# Side-chain swaps in a nanobody against ribosomal protein bS16

The target is the bacterial small ribosomal subunit protein bS16.

Target sequence: MAVKIRLTRMGAKKMPFYRIVVADSRSPRDGKVIETIGYYNPVTEPAQIKVEAEKAKEWLEKGAQPTETVRSLLIKSGVLEKPSKPAPAKTKAVKKSKGE

Starting nanobody, numbered sequentially along its chain: QVQLQESGGGLVQAGGSLRLSCKASGISVRSSEMTWYRQAPGKERELVALIMKSGSTFTVDSVKGRFTISRDNVQNTVYLEMNNLKPEDTAVYYCNAYDERYRRDYWGQGTQVTVSS

Co-folded model of the target and the binder:
Amino acid sequence: MAVKIRLTRMGAKKMPFYRIVVADSRSPRDGKVIETIGYYNPVTEPAQIKVEAEKAKEWLEKGAQPTETVRSLLIKSGVLEKPSKPAPAKTKAVKKSKGE
Amino acid sequence: QVQLQESGGGLVQAGGSLRLSCKASGISVRSSEMTWYRQAPGKERELVALIMKSGSTFTVDSVKGRFTISRDNVQNTVYLEMNNLKPEDTAVYYCNAYDERYRRDYWGQGTQVTVSS
Repeated sequence: MAVKIRLTRMGAKKMPFYRIVVADSRSPRDGKVIETIGYYNPVTEPAQIKVEAEKAKEWLEKGAQPTETVRSLLIKSGVLEKPSKPAPAKTKAVKKSKGE
Repeated sequence: QVQLQESGGGLVQAGGSLRLSCKASGISVRSSEMTWYRQAPGKERELVALIMKSGSTFTVDSVKGRFTISRDNVQNTVYLEMNNLKPEDTAVYYCNAYDERYRRDYWGQGTQVTVSS
């Protein structure tokens, strides 16, 4: 697959802000940006996510592959379904101090 | 040659309003991602609001509901309407244009906004 959905930085070094872009990953390191479909501001709590949902869905249907980070953002924004949880942790819960 | 000229800054009392303008030449605001940034003394430049080619906008939470970005494609101008201004909004405000076709950012020289209490 040659088309990816990834983040590109647009803010200052200590004030990160990102575009969510569709890019052709076959090109040189920067890749060819086809279009911007959203933005991500990680600085606030909660983080701000803006996705043009229809555009994102169209690209996903065409086989564009989001990076792990973008996949998480698309899930948070409702464009993708949350994955089913893996099988519950089979280990016993790690004992946590409960104050007594 | 691409040029962005900000205007409309100045001194205003807390609670007041200002409207910043960014006149573009050599680049079309309609076909560009247009963004307002600001930089307060001793702080990093931060994004405030942007308008996409589609006309959709994104505004950071700290100014959401108080600041509105808009554009006039005929006048080739972008605006930042700032209402209910607070001393913490004091900064130099910069206009940025990003043209995806050329993958270049262009910056204005900035306009000072000072909000007194």

All structures and binding outcomes here are computed rather than measured.

## The CDR loops around target R19 and Y39

Step 1. Is the Y98F plus R101S variant better than, worse than or tied with the starting design?

Result: A predicted tie, so the starting design remains the current lead. Either ring at binder position 98 rests against target R19, and neither residue at 101 holds a steady contact. Binder E33 loses its packing against target R19, and binder F58 against target Y39, at no apparent net cost.

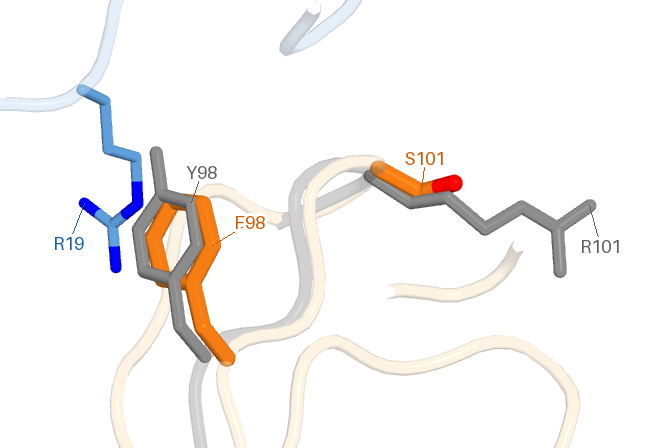
Y98F and R101S with target R19, showing old side chains in gray, new ones in orange and target residues in blue. In every panel, a dashed line is a polar contact in that particular model; the text goes by what most predictions agree on, which may be fewer bonds.

Step 2. True or false: E33D with R103F changes binding very little?

Result: False; predicted binding deteriorates. Binder E33 lies against target R19 and Y39, forming a salt bridge with the first and a hydrogen bond with the second. The shorter D33 keeps only the Y39 contacts. Binder position 103 trades a hydrogen bond to the backbone of target G31 for packing against V33.

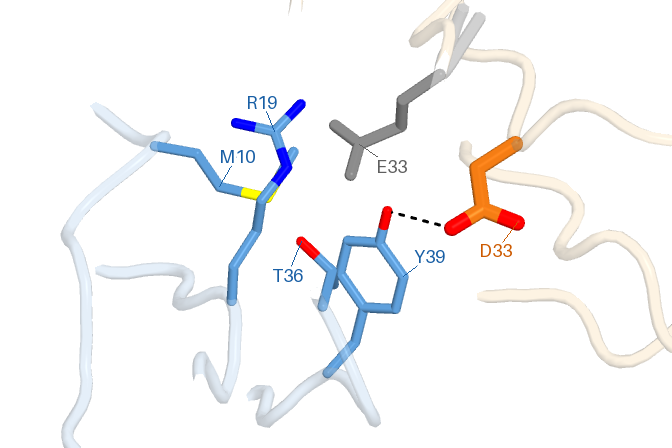
E33D with target M10, R19, T36 and Y39.

Step 3. If F58E and R103F were the only differences from the current lead, would binding remain the same?

Result: No, it is predicted to decrease sharply. Binder F58 nestles among target F17, Y39, Q48 and K50, and a carboxylate plausibly suits that partly aromatic patch poorly. The variant cannot be placed reliably on the target, however, so its contacts are unknown.

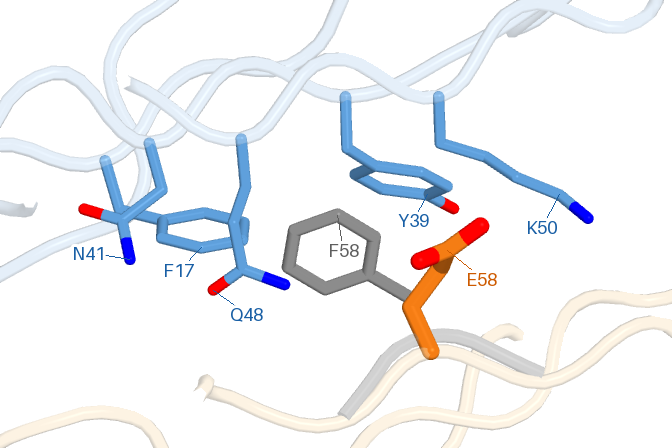
F58E laid onto the earlier design's pose, with target F17, Y39, N41, Q48 and K50.

Step 4. What happens to binding with E33D alone?

Result: It is expected to go down. Aspartate keeps the charge but is one carbon shorter, apparently too short to reach target R19. Binder D105 picks up a salt bridge to R19, while binder T59 and D61 lose their hydrogen bonds to target Q48.

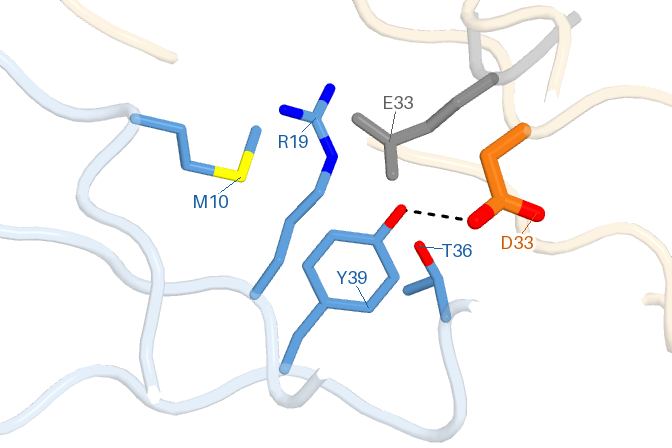
E33D alone, with target M10, R19, T36 and Y39.

Step 5. Which tag fits R101S alone: better, worse or tie?

Result: Tie, as modelled, and the swap is not kept. Neither arginine nor serine engages the target steadily here, which probably explains why the charge is dispensable.

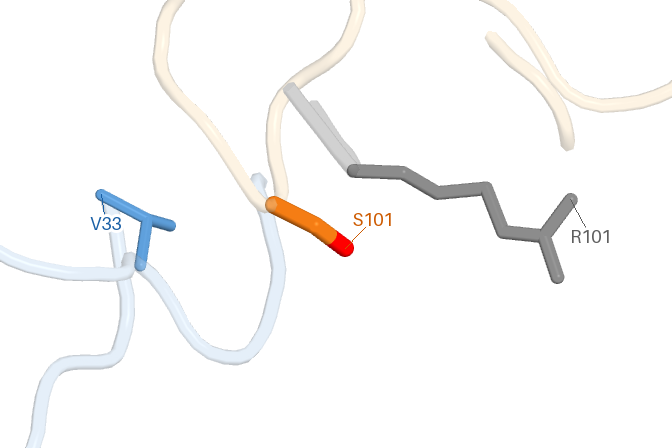
R101S with target V33.

## CDR2 and the target strands around Y39 and K50

Step 6. True or false: S56G with F58I leaves binding nearly unchanged?

Result: False; computed binding weakens. Glycine gives up binder S56's faint contact with target K50 and E52. Binder I58 still meets target F17, Y39 and K50 but misses Q48, as does binder D61. A branched side chain may fit less well than a flat ring, though glycine's flexibility could also matter.

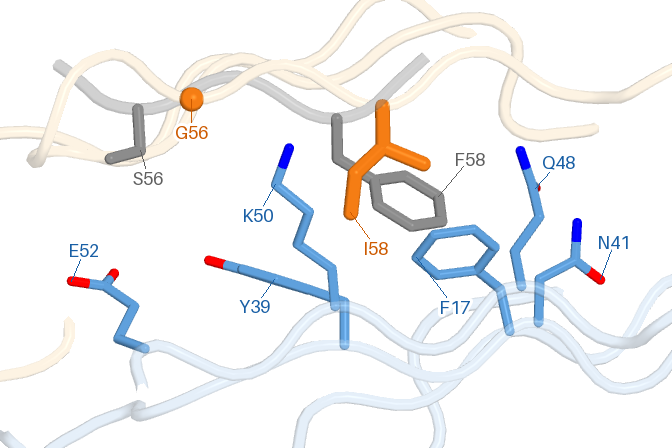
F58I and S56G with target F17, Y39, N41, Q48, K50 and E52.

Step 7. Would binding stay the same if only E33N and M52F were introduced?

Result: No, it is predicted to decrease. The binder's neutral N33 touches target T36 instead of R19 and Y39. Its bulkier F52 leaves target Y39, keeps E52 and adds G38 and K50. The whole pose shifts, and either swap could be responsible.

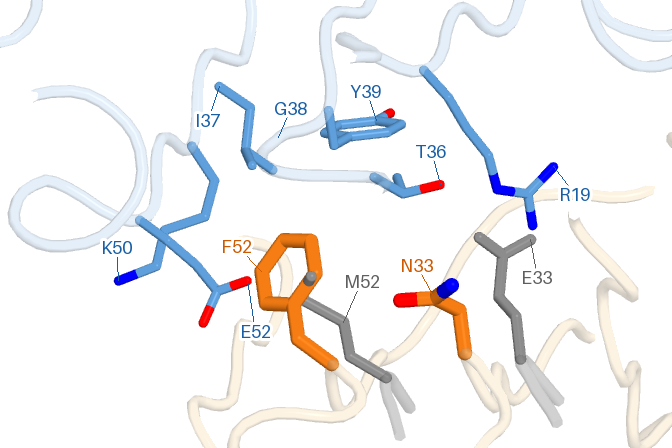
M52F and E33N with target R19, T36, I37, G38, Y39, K50 and E52.

Step 8. What happens to binding in the F58M plus T59R variant?

Result: It goes down in the prediction. Binder M58 retains target F17, Y39 and Q48 but loses K50, and binder D61 loosens its hold on Q48. The backbone hydrogen bond from binder position 59 to Q48 survives, so the missing ring is a plausible but unproven cause.

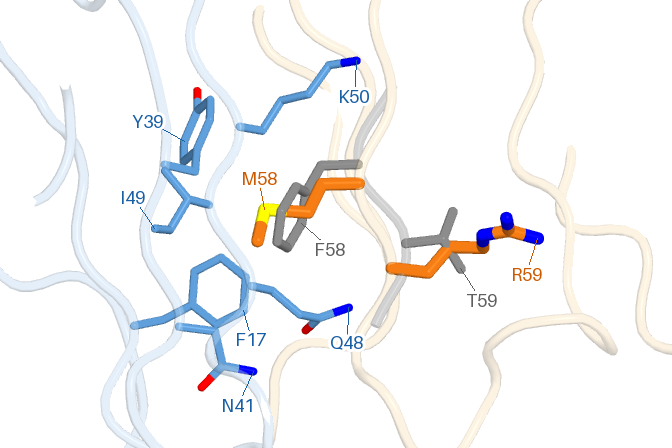
F58M and T59R with target F17, Y39, N41, Q48, I49 and K50.

## CDR3, target R19 and the loop around G31

Step 9. How would you tag Y98F with R103F: better, worse or tie?

Result: Better, by prediction, and this variant becomes the current lead. Binder F98 stays against target R19. Where binder R103 offers a hydrogen bond to target G31, F103 spreads across T8, D30, G31 and V33, and binder E100 also gains contact with V33. Broader packing may explain the gain, but neither swap is tested alone.

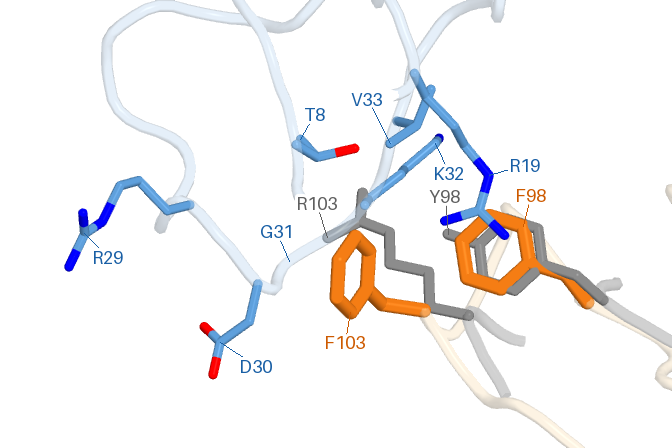
R103F and Y98F with target T8, R19, R29, D30, G31, K32 and V33.

Step 10. True or false: compared with the current lead, F98M changes binding very little?

Result: False; modelled binding deteriorates. Methionine still touches target R19, but a flat ring probably supports arginine's planar end better than a flexible chain does. Binder E44 also loses contact with target K14, and binder E100 its packing against target V33.

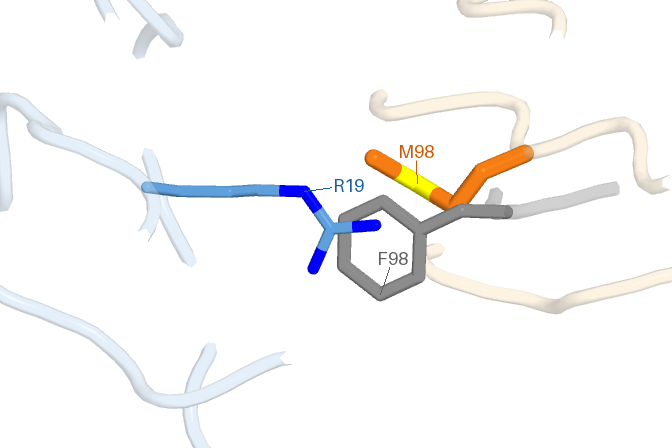
F98M with target R19.

## The central strands and the edge at target Q48

Step 11. If L50V were the only difference from the current lead, would binding remain the same?

Result: No, it is predicted to increase, and L50V is carried forward. Both side chains lie against target Y39, so the contacts do not explain the gain. Valine's preference for strand geometry is one possibility.

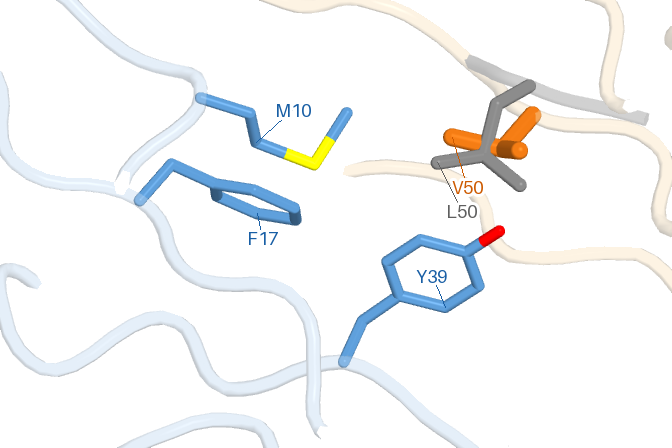
L50V with target M10, F17 and Y39.

Step 12. What happens to binding with E33N and F98Y?

Result: It is expected to fall steeply. Binder N33 loses the salt bridge to target R19 and the hydrogen bond to Y39, and only grazes T36 and Y39. Binder Y98 still meets R19, but contacts with target I37, E52 and Q48 thin out. The lost charge pair fits the earlier swaps at 33, although F98Y may contribute.

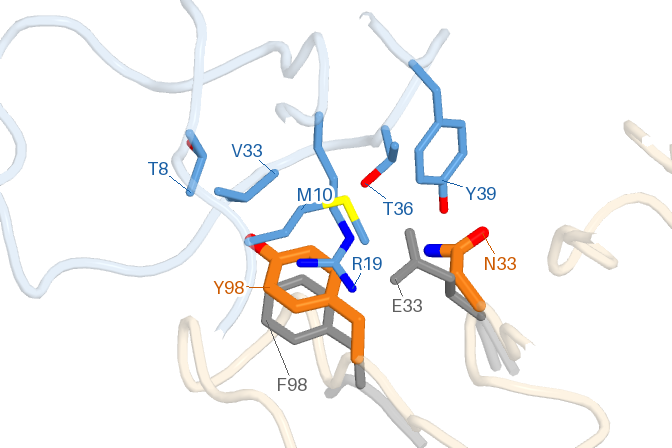
E33N and F98Y with target T8, M10, R19, V33, T36 and Y39.

Step 13. Does T59N earn the tag better, worse or tie?

Result: A computed tie, so the current lead keeps T59. This position bonds to target Q48 through its backbone, which asparagine can presumably supply equally well.

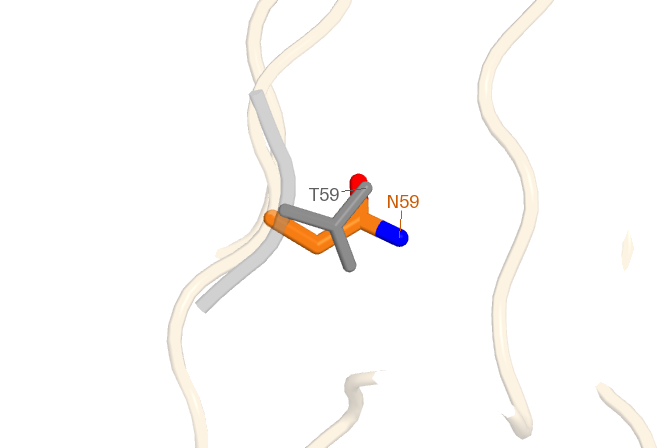
T59N, with no target residue close enough to be drawn.

## CDR3 along target D30 to T36

Step 14. True or false: F98Y with R101D makes little difference to binding?

Result: False; predicted binding deteriorates greatly. Binder position 98 still meets target R19, and 101 still only brushes target K32, while binder F103 loses target V33. These modest changes do not readily explain so large a drop. The added hydroxyl, the reversed charge or both could be involved.

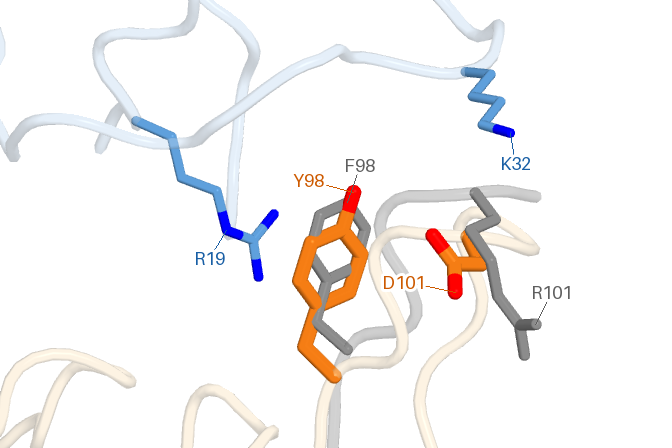
F98Y and R101D with target R19 and K32.

Step 15. With T59H and E100I as the only changes, would binding hold steady?

Result: No, it is expected to decrease. Binder H59 preserves the backbone bond to target Q48. Binder I100 rests against target V33 and E35, but E100's hydrogen bonds to T36 and the V33 backbone are gone. Binder F103 also slips off target T8 and G31, suggesting that glutamate helps anchor CDR3.

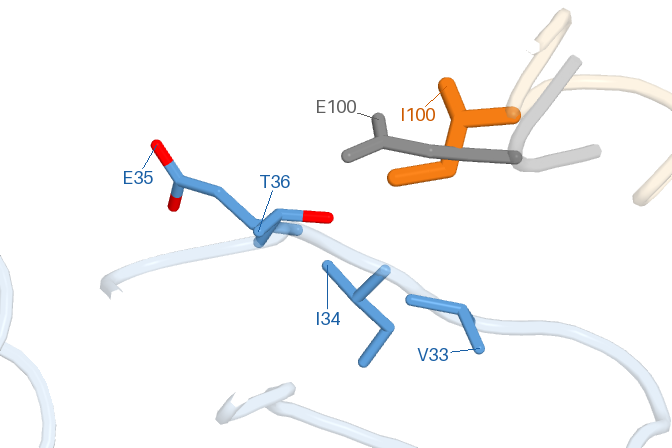
E100I with target V33, I34, E35 and T36.

Step 16. What happens to binding in the S32Y plus R101S variant?

Result: It is predicted to go up, and both swaps join the current lead. Binder position 32 has no lasting target contact before or after. Position 101 goes from skimming target K32 to skimming K32 and V33, and binder E46 gains contact with target F17. The contacts leave the gain largely unexplained, and the earlier R101S tie, on a different design, cannot isolate S32Y.

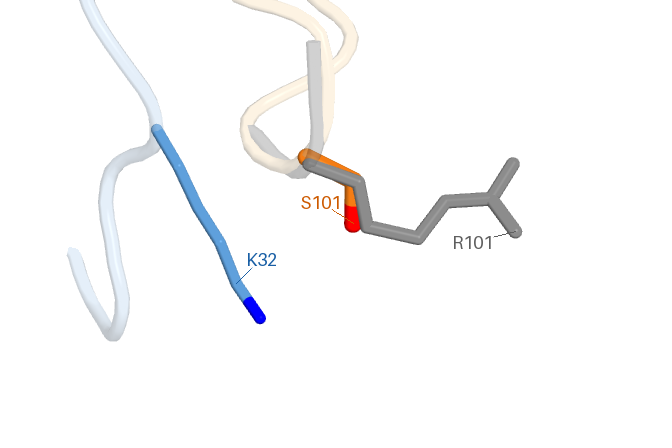
R101S with target K32.

Step 17. Which tag suits T59N with F103K: better, worse or tie?

Result: Far worse, as modelled. Binder N59 keeps its backbone bond to target Q48, and T59N alone ties in step 13, so suspicion falls on F103K. Lysine abandons the ring's contacts with target T8, D30, G31 and V33 and puts a positive charge near target R6, probably causing repulsion. Binder E100 also loses its hold on V33.

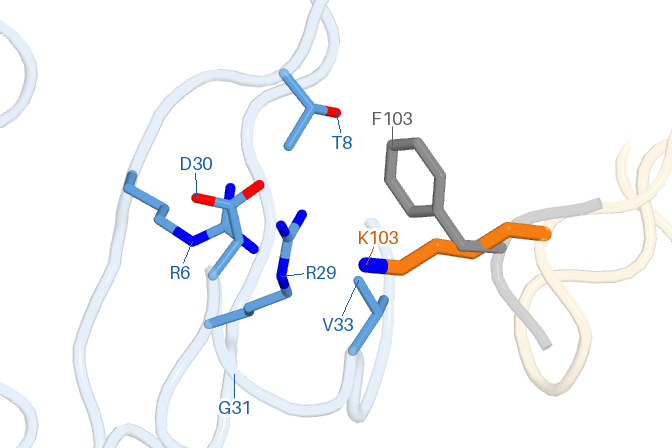
F103K with target R6, T8, R29, D30, G31 and V33.

## The whole interface

The best design comes from step 16. It carries S32Y, L50V, Y98F, R101S and R103F, and is predicted to bind far better than the start, with a confidently modelled interface.

Final sequence: QVQLQESGGGLVQAGGSLRLSCKASGISVRSYEMTWYRQAPGKERELVAVIMKSGSTFTVDSVKGRFTISRDNVQNTVYLEMNNLKPEDTAVYYCNAFDESYFRDYWGQGTQVTVSS

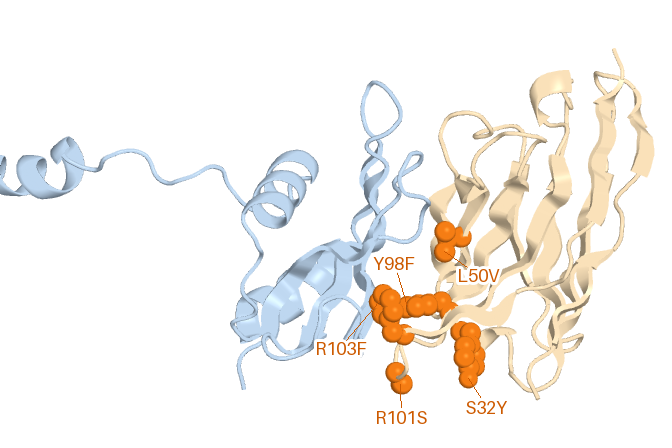
The final complex, with the target pale blue, the binder pale orange and side chains that differ from the start as orange spheres.

The predictions favor two glutamates on the binder. E33 is long enough to pair with target R19 while bonding to Y39, and E100 hydrogen-bonds to target T36. They also favor three phenylalanines: F58 against target Y39, Q48 and K50, F98 against R19, and F103 across T8, D30, G31 and V33. At binder position 50, beside target Y39, valine is preferred to leucine.

Binder T59 and D61 hold target Q48, with 59 working through its backbone and tolerating asparagine. Binder Y32 and S101 are favored as a pair despite having little direct contact.

The predictions argue against shortening or neutralizing binder E33, removing the rings at 58 or 98, and placing lysine at 103 near target R6. Isoleucine at 100 and the pairing of Y98 with D101 are also disfavored. Of these warnings, only E33D and F98M rest on single swaps; the others are inferred from combinations.